A minibinder against a bacterial nuclease domain

We begin with an 81-residue minibinder that lays its second and third helices, with the adjoining loops, against a mostly helical face of its target, a bacterial Phage-Barnase-EndoU-ColicinE5/D-RelE like nuclease 2 domain-containing protein. All the structures and outcomes here are computed, and none comes from an experiment.

Target: MEFTKSISGKEIRLTFKQWFHIIESHDYMGGNIEKVMETISSPDYIIKGIKGELIAIKHYHNTNIGEKCCVVVYKEEEKEGFIITAFFTSKPETIRKGGVVWQKQKLE

Starting binder: MRRLRRALRRFYRRVRRSGGVITLAALGRLFREARRYPRVQEVLIKLLRAFGFTADASSIRVTDEQLERLYRELLAALDRE

Predicted complex (target, then binder):
């Protein structure tokens, strides 16, 4: 079982079973677990899904299938959370959402 | 070197002793050690899919030939890291 810390400070878990399931749906994600973990720990922005899930999004200039955004759908509970799914897209703006709830800003 | 090489040998021995049974628990332990090795991860998942493993299963039984192929290919992938 692997973990990454979200921007809210919660440990977000990913089991091997769930990772295998993600790859069954999105076979190009094999080998990209570090991008998935980084998208949760250091996203460009987070949106709220229509069912209350969180959707972390990070742009990658170069992946195994070209320039893509990594999208990670996860849930947070009181002390921890878990990853639901992950995939790459070139059109993150098409994701159905309830609005941006967090956005990275440059520090000075 | 490498905790992963030792983990692969332990994984191989345990599966062989069980008569070819690969459990989710064994895969989880191996996956933890392989987290920073993307070529090893890709090979592991590719071969598990080829052997018929699915996310809904708790284990899979593999033949001796499949186990030897898995072990050989994972070691080769590690050497490419």

The binder's Leu27, Phe31 and Leu48 gather around target Phe16, while its Ile45, Leu48, Arg49, Phe53 and Ala55 surround target Phe20. To one side, binder Arg32 and Arg35 form salt bridges with target glutamates. We compare each variant with the parent, the best design so far.

The first variant, L27A with F53M, ranks far higher and becomes the parent. Binder Ala27 still touches target Phe16, and the flexible methionine takes over the contact with target Phe20. Relief of crowding is plausible, but we cannot credit either change alone.

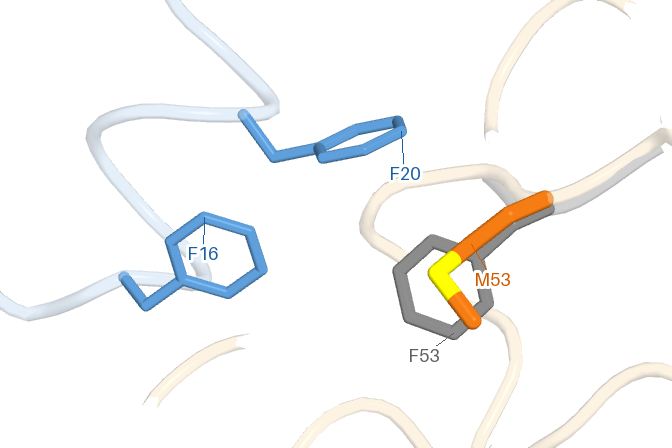
F53M beside target Phe16 and Phe20, with the old side chain gray, the new one orange and target residues blue. Only one of the repeated predictions is pictured each time, with dashes for its possible hydrogen bonds; only those that persist from model to model count as bonds in the text.

I45M with A55I is predicted to impair binding severely. The methionine adds target Trp19 to the old contacts, while the isoleucine trades target Phe20 for Lys17 and keeps the backbone hydrogen bond to Glu24. Touching more residues need not mean fitting better.

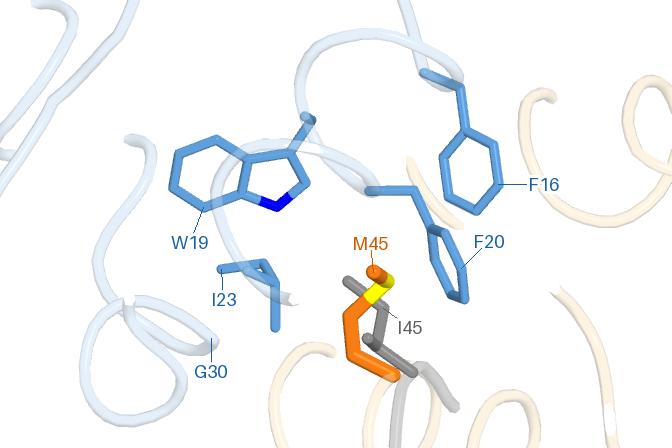
I45M among target Phe16, Trp19, Phe20, Ile23 and Gly30.

Pairing L24I with I45W ranks far lower. Binder residue 24 leaves target Phe16 and Lys17 for Phe20, and residue 45 loses both target phenylalanines, keeping only Ile23. The branched isoleucine, the bulky tryptophan or both may fit poorly.

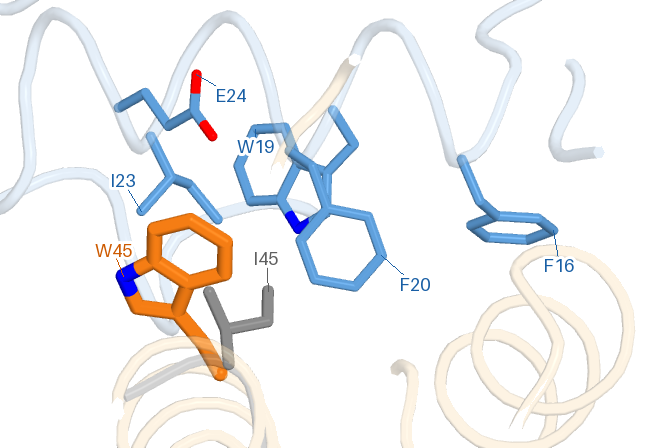
I45W with target Phe16, Trp19, Phe20, Ile23 and Glu24.

A27I alone is computed to be strongly unfavorable. Isoleucine meets target Phe16 as alanine does, but binder Leu48 loses target Phe20. This suggests a tight space where added bulk disturbs the neighbors.

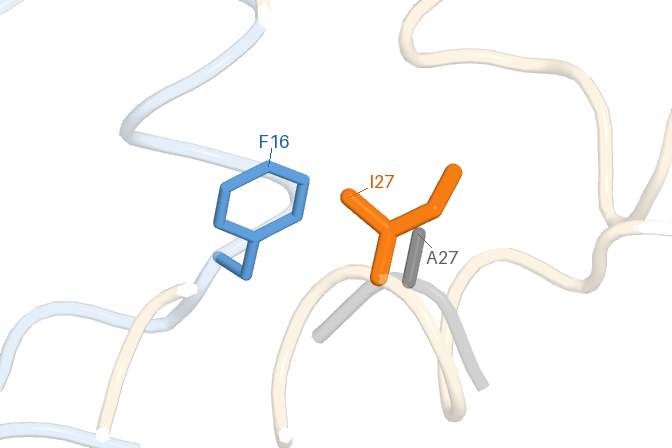
A27I next to target Phe16.

L48F with M53G ranks lower. Binder residue 48 still contacts target Phe20, but glycine only grazes the ring that methionine rested against, and the binder sits differently. Losing that nonpolar cover may contribute.

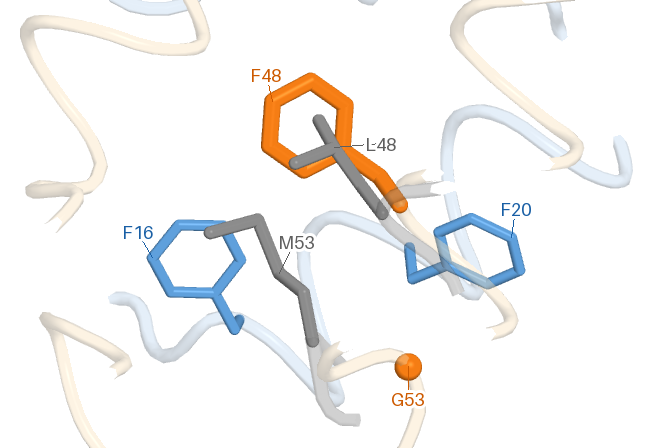
M53G and L48F near target Phe16 and Phe20, with the old binder laid onto the new pose.

R32N with A55Y is predicted to diminish binding sharply. The binder relocates, its residue 32 giving up a hydrogen bond to the target Met1 backbone and landing by Glu24. The tyrosine leaves alanine's site at target Phe20, His21 and Glu24 for a patch around Phe16 and Trp19, perhaps because it cannot fit the original spot.

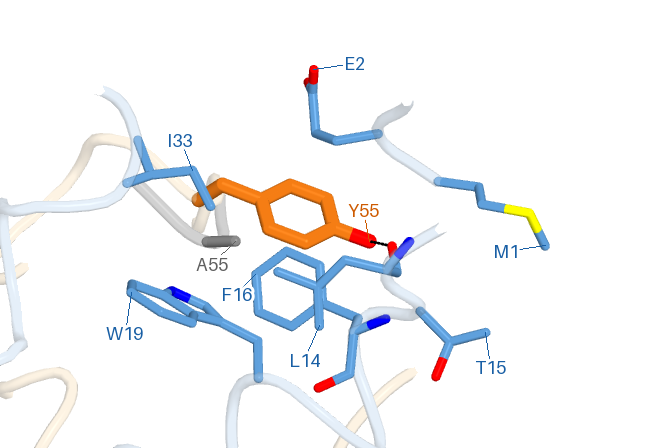
A55Y with target Met1, Glu2, Leu14, Thr15, Phe16, Trp19 and Ile33, the old binder overlaid on the new pose.

L24A is predicted to be highly deleterious. The leucine lies against target Phe16 and Lys17, and with alanine the binder can no longer be placed reliably. That side chain seems to be an anchor.

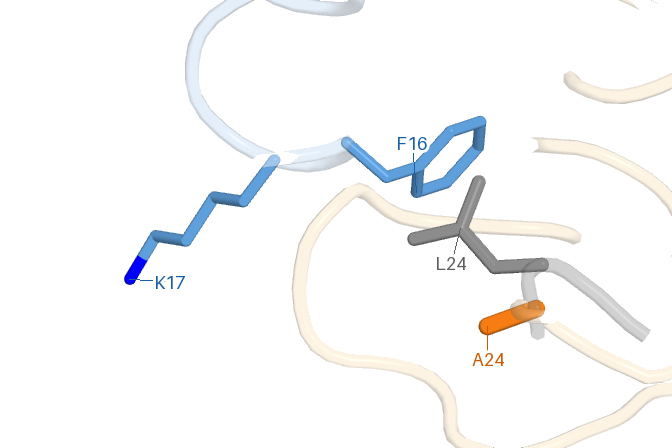
L24A beside target Phe16 and Lys17.

Together, F31M and Q41D rank far lower. Methionine keeps target Phe16 and Ile33 but loses the ring's contact with Trp19. The aspartate gains a hydrogen bond to the target Gly31 backbone, while binder Arg36 loses its salt bridge to target Glu34. Either change could be responsible.

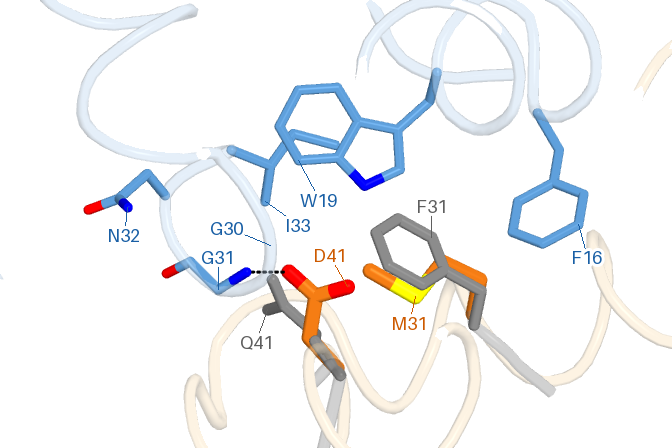
F31M and Q41D with target Phe16, Trp19 and Gly30 through Ile33.

F31H is predicted to improve binding, and we carry it forward. Histidine retains target Phe16 and Ile33 and makes a hydrogen bond to Trp19. A flat ring with a polar nitrogen is a natural partner for tryptophan's NH, which may outweigh the contacts lost with target Glu34 and Gly31.

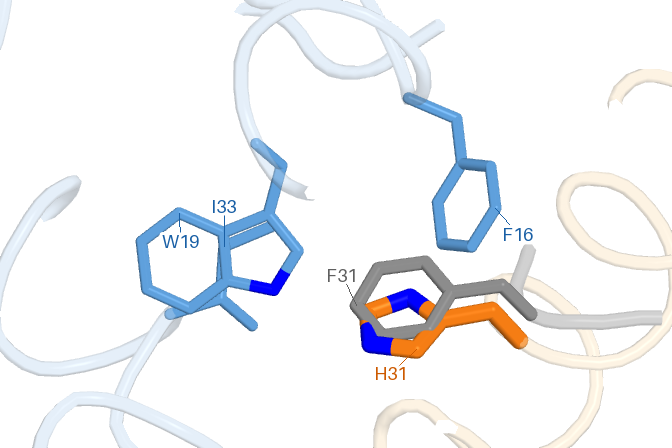
F31H among target Phe16, Trp19 and Ile33.

On this new parent, L24A again ranks far lower. Alanine loses target Lys17 and scarcely reaches Phe16, supporting the idea that this position needs a longer side chain.

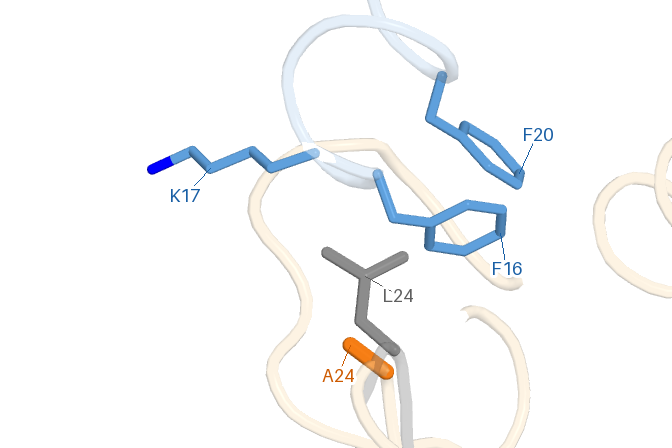
L24A with target Phe16, Lys17 and Phe20.

E42S with D56G is computed to be very unfavorable. Binder residue 42 loses target Gly30, residue 56 brushes target Thr15 instead of Lys17, and the binder shifts. Such modest contacts do not readily explain so large an effect.

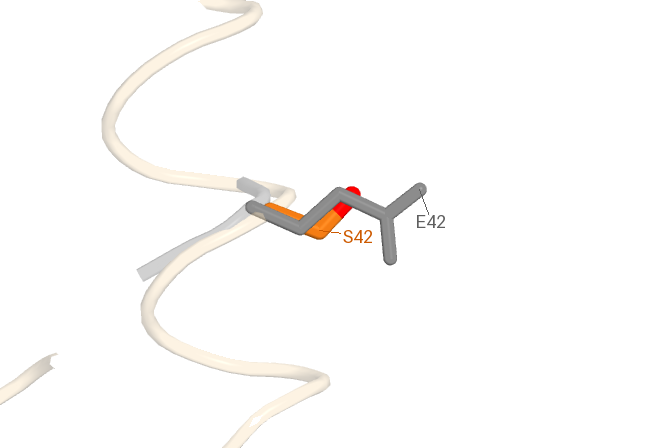
E42S, with the old binder laid onto the new pose and no target residue near enough to draw.

I45F is predicted to boost binding and joins the parent. The ring keeps isoleucine's contacts with target Phe16, Phe20 and Ile23 and extends to Trp19 and Gly30, although binder Leu48 loses target Phe20. Phenylalanine seems to match this aromatic hollow in size and shape. Methionine and tryptophan came with second changes, so their fit is less certain.

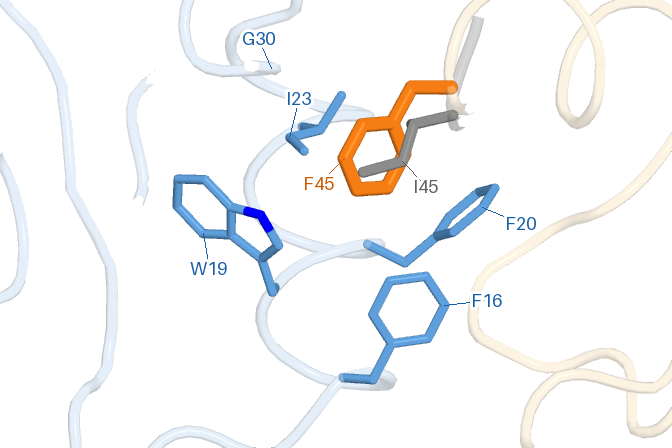
I45F among target Phe16, Trp19, Phe20, Ile23 and Gly30.

H31I ranks far below this parent. Isoleucine holds only target Phe16, losing Ile33 and Trp19, hydrogen bond included. As with methionine, a side chain without a ring appears unable to engage the tryptophan.

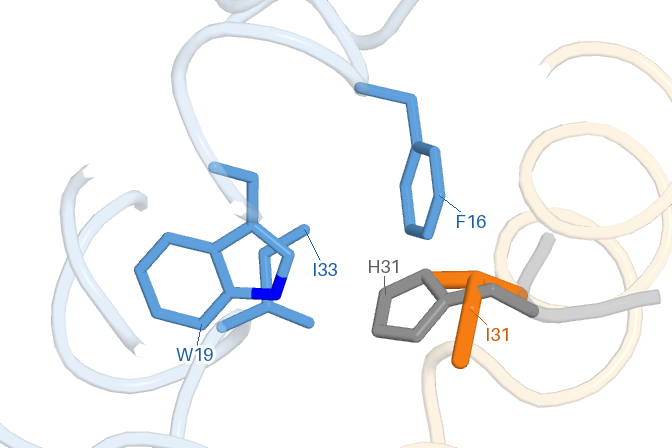
H31I with target Phe16, Trp19 and Ile33.

G28M with R36K is predicted to be strongly deleterious. Methionine presses against target Phe16 where glycine hardly reached, and binder Leu24 loses target Lys17. Arginine and lysine both merely skim target Glu34, so crowding by the methionine is the likelier cause, though it is not isolated.

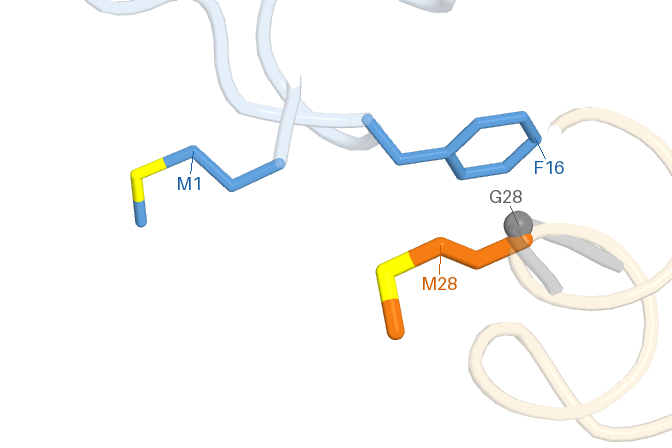
G28M near target Met1 and Phe16.

By itself, Q41D is predicted to impair binding greatly. Aspartate stays against target Gly31 but loses glutamine's hydrogen bond to that backbone, and the bond from binder His31 to target Trp19 goes too. With both aspartate variants faring poorly, the longer, neutral amide seems better suited here.

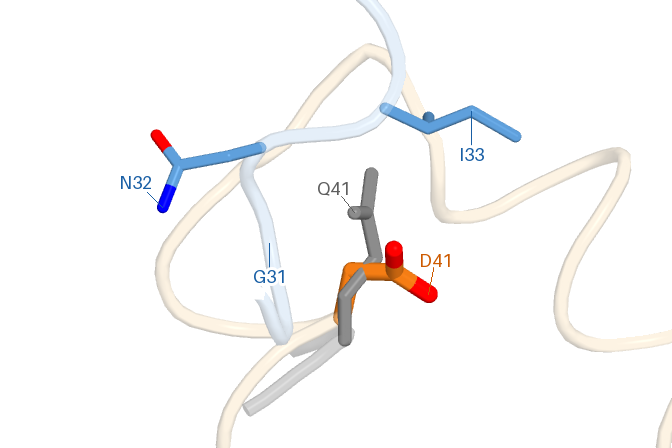
Q41D beside target Gly31, Asn32 and Ile33.

R32A with E33Y ranks far lower. The salt bridge from binder Arg32 to target Glu2 disappears, and the binder settles differently. Its residue 33 has no stable target contact before or after, which points toward the arginine without proving it.

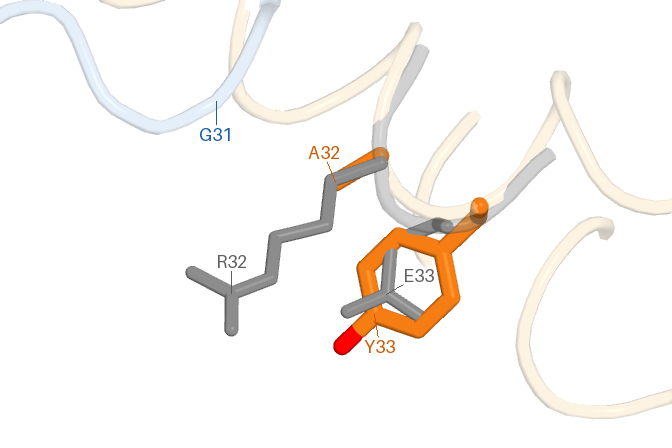
R32A and E33Y with target Gly31, the old binder overlaid on the new pose.

L24K is predicted to be neutral, so the parent keeps leucine. Lysine loses target Lys17 but maintains the contact with Phe16, presumably through the long carbon chain that alanine lacks.

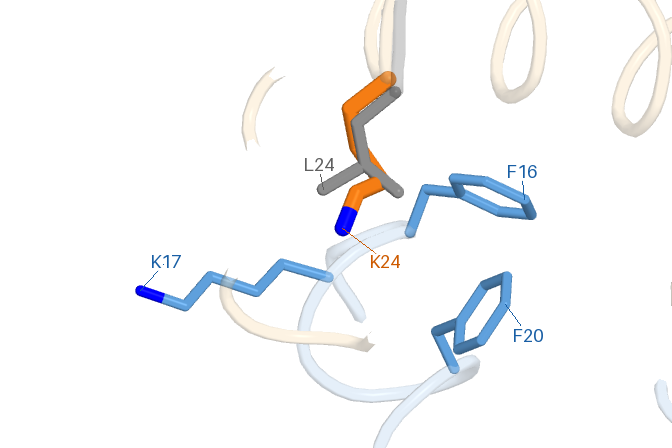
L24K with target Phe16, Lys17 and Phe20.

The best design overall therefore carries L27A, F31H, I45F and F53M. It ranks far above the start, and its interface is predicted with confidence.

Final binder: MRRLRRALRRFYRRVRRSGGVITLAAAGRLHREARRYPRVQEVLFKLLRAFGMTADASSIRVTDEQLERLYRELLAALDRE

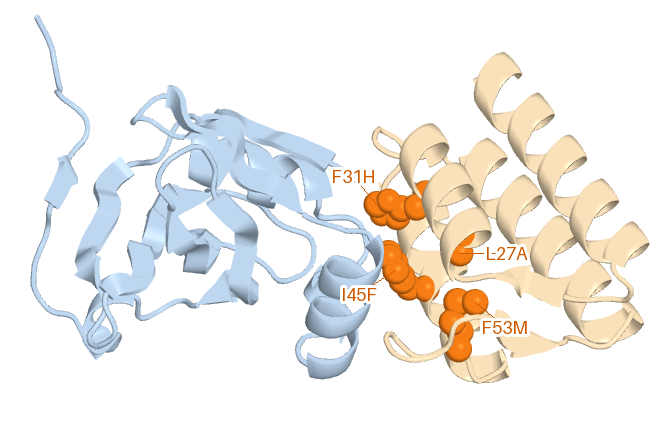
The whole final complex, with the target pale blue, the binder pale orange and side chains that differ from the start as orange spheres.

So what does this target want? The predictions favor a close fit around its Phe16, Trp19 and Phe20. On the binder, that means phenylalanine at 45 to span all three, a hydrogen-bonding histidine ring at 31, and a side chain with reach, leucine or lysine, at 24. They favor a small residue at 27, while methionine at 53 is supported only by paired changes. Around the rim, they favor keeping binder Gln41 against the target Gly31 backbone and, less certainly, binder Arg32 and Asp56, which pair with target Glu2 and Lys17 in the final design.

On the binder, the predictions argue against alanine at 24, isoleucine at 27 or 31, and aspartate at 41, and more tentatively against added bulk at 28 or 55.